# Designing a minibinder against a LacI family regulator

The target is a LacI family DNA-binding transcriptional regulator from an unclassified Paenibacillus, possibly just one domain of it.

Target sequence: MNKEKITIQDIADSLGLSRNTVSKALNNHPSLPGDTHSKVIQRATEMNYKHARIDLNESFCILEDDRYFADYKWLKERLASMKKLPSAFVCANDFIAIHVIRILKDLNIRIPEEVMVCGFENAPESRIVEPHLTTVHIHRSEMGFLAAEMLLSRIENPDRPPQVTYVKTKPIFRQSTGHV

Starting binder: MKKKKRYKVKITKVQAVSLDEKTKILTIKPFVAIQVVDIDKDDSLNPYDNVPPVEAIKLKLKYPSVIVIAPLGLN

Structure prediction before any mutation:
Amino acid sequence: MNKEKITIQDIADSLGLSRNTVSKALNNHPSLPGDTHSKVIQRATEMNYKHARIDLNESFCILEDDRYFADYKWLKERLASMKKLPSAFVCANDFIAIHVIRILKDLNIRIPEEVMVCGFENAPESRIVEPHLTTVHIHRSEMGFLAAEMLLSRIENPDRPPQVTYVKTKPIFRQSTGHV
Amino acid sequence: MKKKKRYKVKITKVQAVSLDEKTKILTIKPFVAIQVVDIDKDDSLNPYDNVPPVEAIKLKLKYPSVIVIAPLGLN
């Protein structure tokens, strides 16, 4: 069902760069000249790289292993360079939130006393990490069913105005935001 | 000549967040918004239009994986 995926080559083609250059930029390689890194990141965001193909069977986007490593190292360096921390990190998913927790611990920053962290999607690891991670449970089966119905309805009745359907979620409050 | 319309499913995580600075209580009102979007027209709606205004915490990181999803509070 999800046959069109934005690739590194698609980003490279759109910018007139080699695939290798784009890959290095996405992995924050130190040898890149000038503003190439920011151009690639901006273009990847505009093209919904990694998010362009979220379908009904994949309710969240997980970074690939090599990109995961590069993004993790970049995130650690970025957080370590902050002069002033926010009161809370609101993360796109639990895997990112768990990395933030690990980095904050490495920096000897107390959670939740100095910084709160919350994630999204209620991954099993959210109950294992210390402190236990505040997150959001998503009803994936209900989401998939509704999205499929909405898709078929739009195909069958194209004259209907566009719609947004909101699926109720369940917040799960844990120690990472001060709940015991 | 009739063109075949192309659609995609767009899923947005909507997170309305506020923080009481005195009590340090974080309020979270999460939703998932589902749309079917005409790819050629891009007739997507803003899922935050139906979310009550709340104060949002903006993360200062440029990397989009750690972001505040909720809009800043408006009247």

All structures and binding effects described here are computed predictions, not measurements.

## The binder's loops and its third and fourth strands

What happens when the binder changes N to E at position 50 and V to I at position 68?

Result: Predicted affinity is about the same, so the starting design remains the baseline, the best design so far. The pose shifts, but loop residue E50 rests against target Y166 as the asparagine does. Neither side chain at position 68 steadily touches the target.

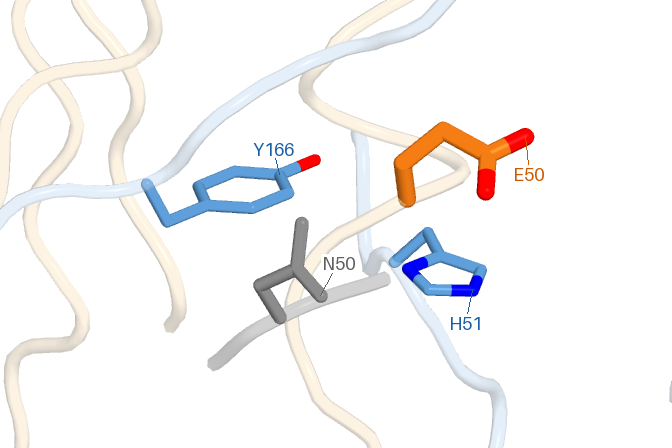
N to E at position 50 near target H51 and Y166, with the old side chain gray, the new one orange and target residues blue. Dashes in these pictures mark polar contacts in a single prediction; the text follows the consensus of the predictions, so the two can differ.

What about L to F at position 45, L to N at 59 and V to I at 66?

Result: This variant is predicted to impair binding and is dropped. In a shifted pose, binder F45 keeps target P162 and V164 but loses Q163, and binder P30 leaves target F120. Binder N59 grazes target F60, while binder I66 gains backbone hydrogen bonds to target S59 and C61. With both gains and losses, the contacts offer no clear explanation.

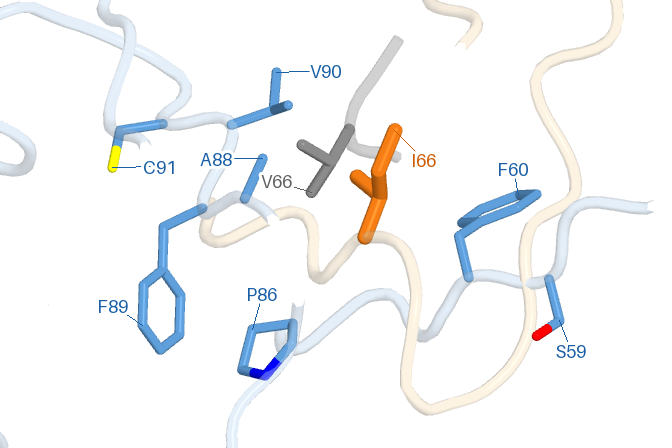
V to I at position 66, with target S59, F60, A88 and V90.

How does the binder fare with E to Q at position 21, I to T at 57 and L to I at 61?

Result: Predicted affinity holds level, and the baseline stays. The pose moves, and binder position 21 loses a faint contact with target S87. Third-strand positions 57 and 61 have no steady partner before or after, which may explain the tolerance.

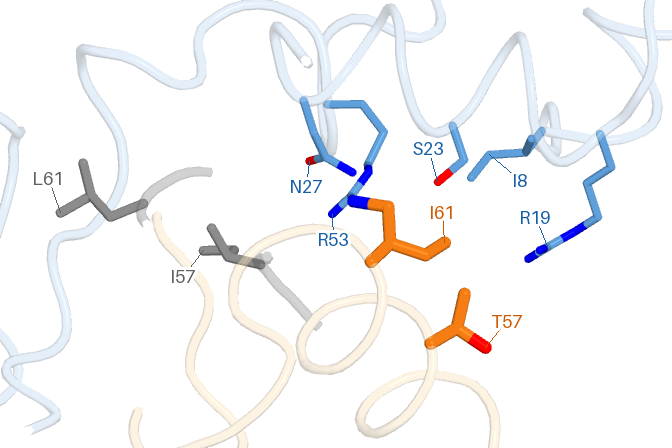
L to I at position 61 and I to T at 57, with target I8, R19, S23, N27 and R53.

## The second strand and its neighbours

What follows from I to R at position 34, D to S at 38 and L to W at 45?

Result: The variant is predicted to destabilize the complex severely and is discarded. It cannot be placed reliably on the target. In the baseline, binder I34 nestles among target M143, A147, M150 and V167, a nonpolar patch that probably suits a charge poorly. Still, bulky tryptophan in place of binder L45, beside target P162 to V164, could contribute, as could losing binder D38 near target R154.

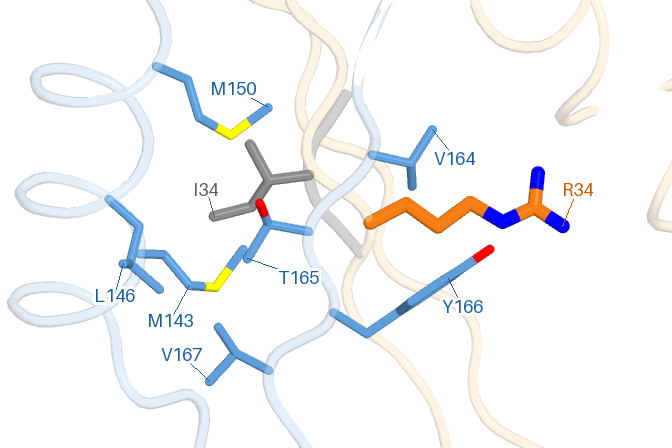
I to R at position 34, with target M143, L146, M150 and V167.

Now take I to M at position 34, K to Q at 62 and V to A at 66: what changes?

Result: Predicted affinity hardly moves, so the baseline stands. Binder M34 keeps the isoleucine's partners, including a backbone hydrogen bond with target T165, and also reaches target L146. Positions 62 and 66 stay clear of the target. The patch seems to accept more than one hydrophobic shape.

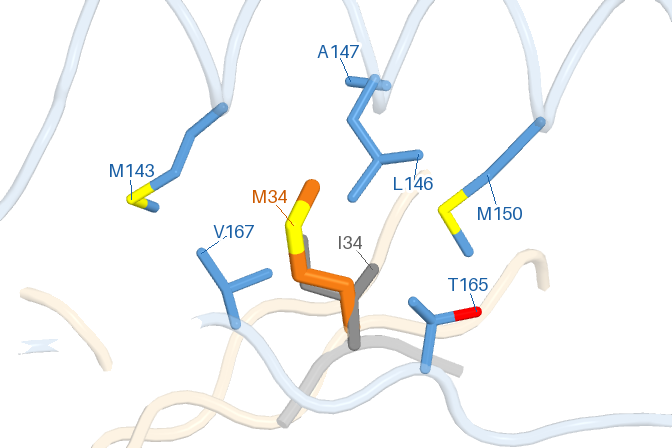
I to M at position 34, with target M143, L146, A147, M150 and V167.

What do L to I at position 45 and N to G at 50 do together?

Result: They are predicted to leave binding much as it is, and neither is kept. In a shifted pose, binder I45 holds target P162 and V164 but releases Q163. Binder G50 trades packing against target Y166 for a backbone hydrogen bond, which needs no side chain.

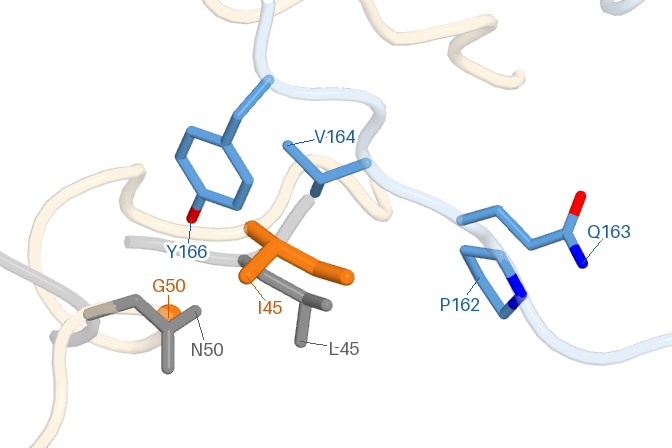
L to I at position 45 and N to G at 50, with target P162, Q163, V164 and Y166.

And I to L at position 28, with L to I at 59?

Result: Predicted affinity is similar, and the baseline is retained. The pose shifts, and binder L28 adds target P171 to the isoleucine's partners, C118 and F173. Position 59 remains out of contact. Both swaps preserve size and hydrophobicity, which plausibly explains their small effect.

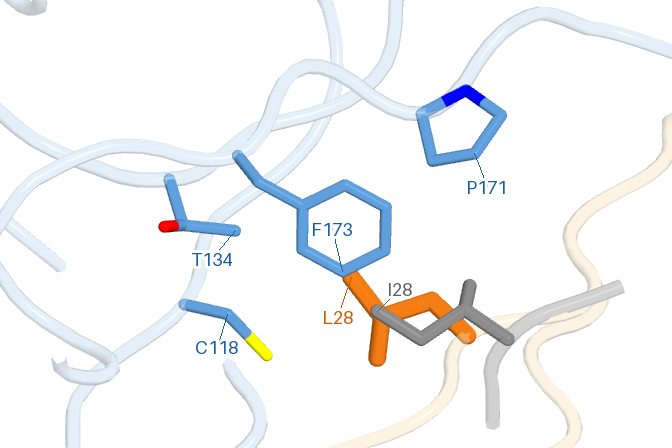
I to L at position 28, with target C118, P171 and F173.

## The first, second and fourth strands

What is the effect of K to N at position 13, F to Y at 31 and A to R at 70?

Result: Predicted affinity rises, and this variant becomes the baseline. Binder N13 keeps the lysine's contact with target F120 and hydrogen bond to the target A92 backbone, while replacing a salt bridge to target E121 with a hydrogen bond. Binder Y31 extends from target Y166 to V167 and K168, and binder R70 brushes target C61, I62 and A92.

As the pose shifts, binder Q15 gains a hydrogen bond to the target C91 backbone, and binder S65 pairs its backbone with target S87. A shorter polar residue at 13 may let the strands settle better, but no edit can be credited alone.

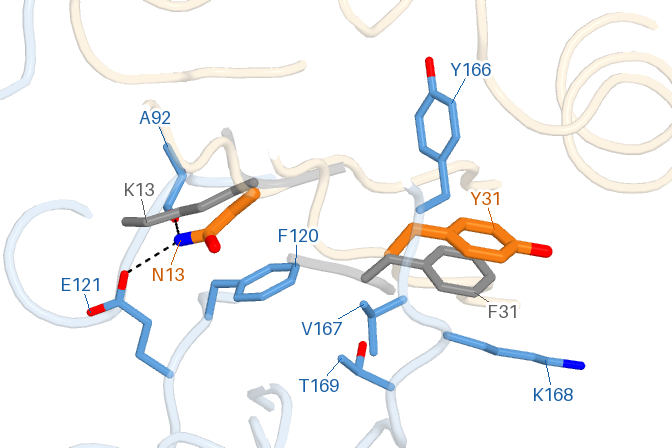
K to N at position 13 and F to Y at 31, with target A92, F120, E121 and Y166 to K168.

Where do A to L at position 33, S to G at 65 and I to Y at 69 lead?

Result: Predicted affinity falls, so the baseline is unchanged. Binder L33 adds target V164 to its Y166 contact, but the fourth strand loosens in a shifted pose. Binder G65 loses the backbone pairing with target S87, and binder I67 loses its pairing with target A88 and V90.

Binder I69 lies against target F60, I62, F89 and C91 and pairs with the V90 and A92 backbone; tyrosine there touches only target I62 and E64. A bulky ring or a flexible glycine could each disturb this strand pairing.

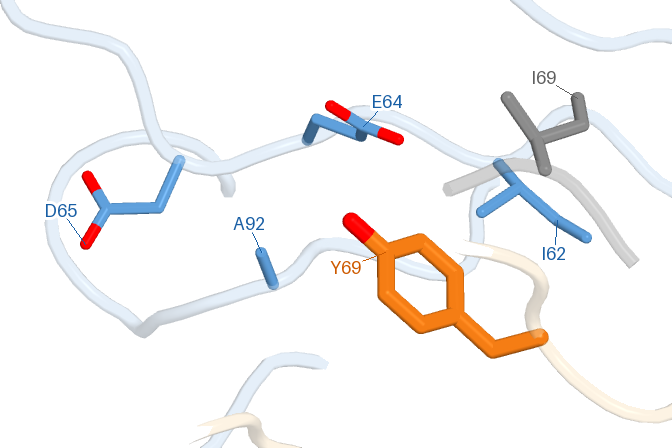
I to Y at position 69, with target I62, E64, D65 and A92.

Suppose the edits are N to V at position 13, Y to L at 31 and P to Y at 52: what then?

Result: Predicted affinity decreases sharply, and the variant is set aside. No dependable binding arrangement emerges. Valine cannot make binder N13's side-chain hydrogen bonds to target A92 and E121, and leucine removes the ring beside target Y166. Binder P52 has no steady target contact but may shape its loop. Any of these could matter.

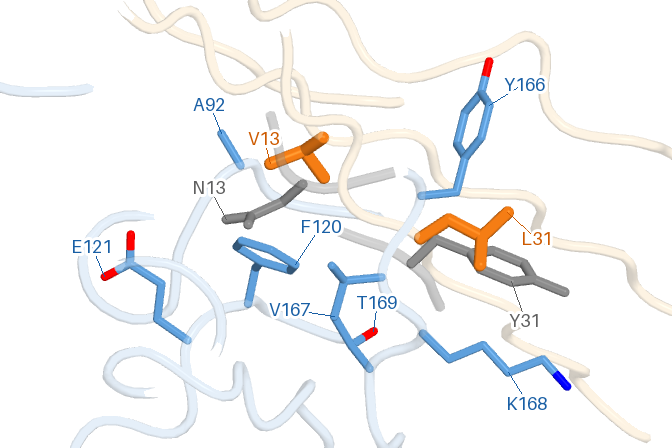
Y to L at position 31 and N to V at 13, with target A92, F120, E121 and Y166.

How about V to N at position 32, V to P at 36 and L to I at 45?

Result: These edits are predicted to impair binding greatly and are not adopted. The model finds no convincing fit. Asparagine puts a polar group where binder V32 meets target F120, M143 and T169. Proline, lacking a backbone NH, may distort the strand where binder V36 meets target M150, L151 and R154. Isoleucine at 45 is tolerated in an earlier variant, so the strand edits are likelier causes.

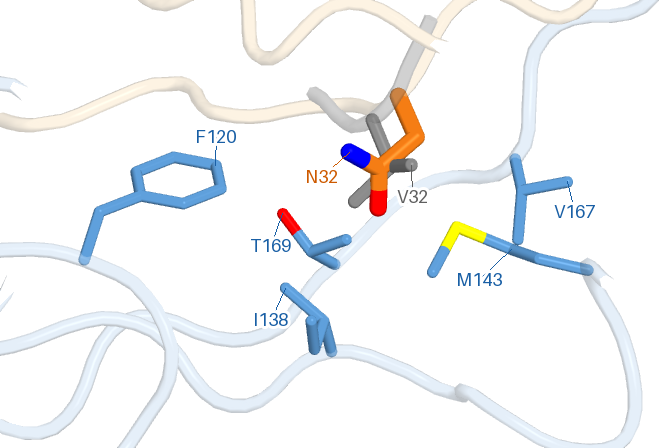
V to N at position 32, with target F120, I138, M143, V167 and T169.

What comes of I to N at position 11, R to G at 70 and G to D at 73?

Result: Predicted affinity is essentially unchanged, and so is the baseline. Binder N11 only skims target M143, which the isoleucine contacts properly. Binder G70 lies lightly against target A92 and I96, and position 73 stays unengaged. The arginine therefore seems dispensable in this pose.

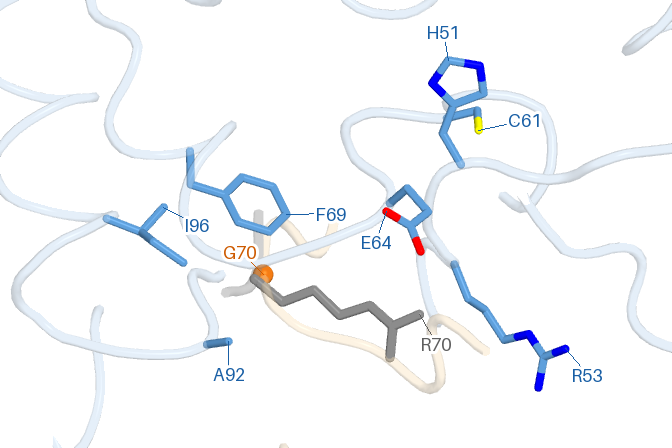
R to G at position 70, with target C61, E64, A92 and I96.

## The outer loops and adjoining strands

What happens with A to L at position 16 and Y to K at 63?

Result: The pair is predicted to stabilize the complex, and both edits enter the baseline. Position 16 has no steady target contact either way. Position 63, previously unengaged, now hydrogen-bonds through its backbone to target S87.

The pose shifts: binder V17 meets target F60, and binder L19 and E21 reach target S59. Meanwhile binder Y7 leaves target L151, and binder Q15 leaves target V90 and G119. Since neither new side chain shows a clear partner, the benefit may come indirectly from how the binder sits.

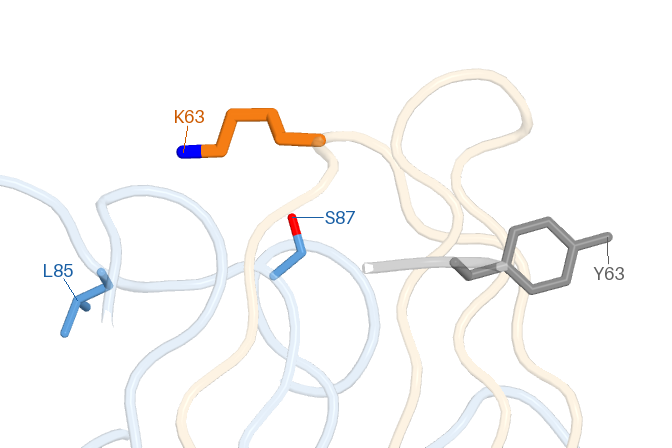
Y to K at position 63, with target L85 and S87.

What about E to K at position 21 and L to F at 74?

Result: No clear change in binding is predicted, and the baseline stays. Binder K21 loses the glutamate's hydrogen bond to target S59, and binder F74 loses a glancing contact with target E64. Neither interaction appears essential.

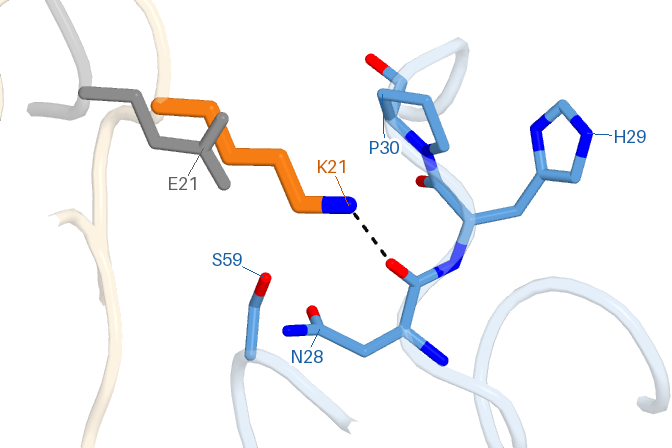
E to K at position 21, with target N28, H29, P30 and S59.

And if E to K at position 21 and L to F at 74 are joined by I to E at 25?

Result: Predicted affinity again matches the baseline, which is kept. Binder K21 now grazes target S59, and binder F74 rests on target A92. Position 25 makes no steady contact as either residue, and comparison with the previous variant suggests its new charge matters little.

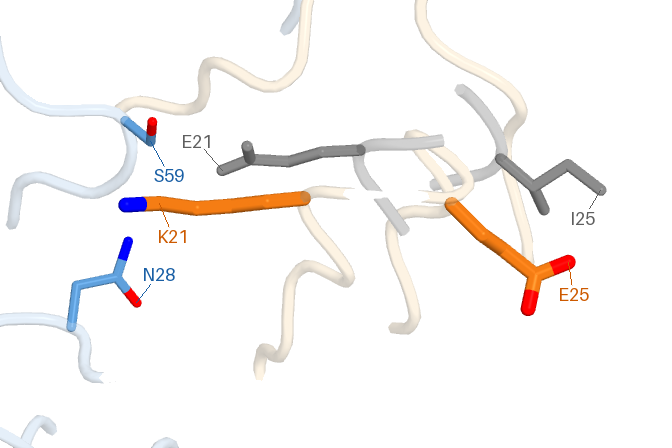
E to K at position 21 and I to E at 25, with target N28 and S59.

What do D to E at position 49, S to N at 65 and P to H at 71 bring?

Result: Predicted affinity stays about level, and the edits are not carried forward. Binder E49 retains a backbone hydrogen bond to target Y166, and binder H71 still touches target F69. Binder N65 keeps the backbone pairing with target S87 and gains another hydrogen bond to it, but loses the pairing with target A88. These changes may offset one another.

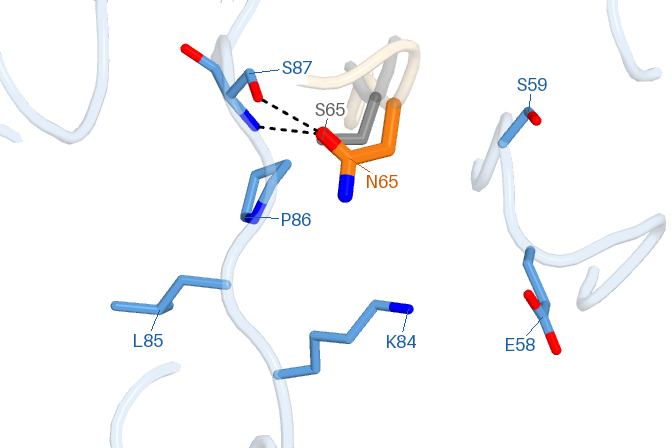
S to N at position 65, with target S59, P86 and S87.

## The whole interface

The best design carries K to N at position 13, A to L at 16, F to Y at 31, Y to K at 63 and A to R at 70. Its predicted affinity is far higher than the starting design's, and its interface is modelled with confidence.

Final binder: MKKKKRYKVKITNVQLVSLDEKTKILTIKPYVAIQVVDIDKDDSLNPYDNVPPVEAIKLKLKKPSVIVIRPLGLN

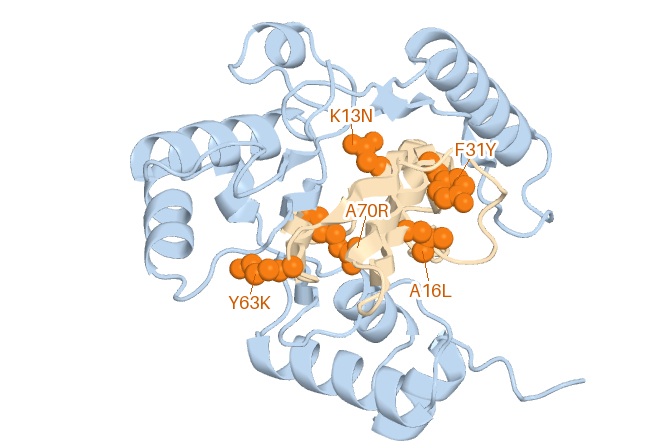
The final complex, with the target pale blue, the binder pale orange and side chains that differ from the start as orange spheres.

The predictions favor a binder that pairs backbones with the target in two places. The second strand runs along target T165 to T169, with hydrophobic side chains at binder 32, 34 and 36 covering target F120, M143, A147, M150 and L151. Isoleucine or methionine suits position 34. The fourth strand, binder 65 to 70, pairs with target S59 to D65 and S87 to A92, with binder I67 and I69 against target L63 and F89. In the final pose, binder R70 also forms a salt bridge with target E64.

Around these strands, the predictions favor a polar residue at binder 13 for target A92 and E121, an aromatic ring at 31 beside target Y166, and leucine or isoleucine at 45 for target P162 and V164. Binder positions 21, 25, 50 and 74 appear permissive.

The edits to avoid, though each is seen only alongside others, are polar or charged residues at binder 32 and 34, proline at 36, valine at 13, leucine at 31, glycine at 65 and large aromatics at 45 or 69.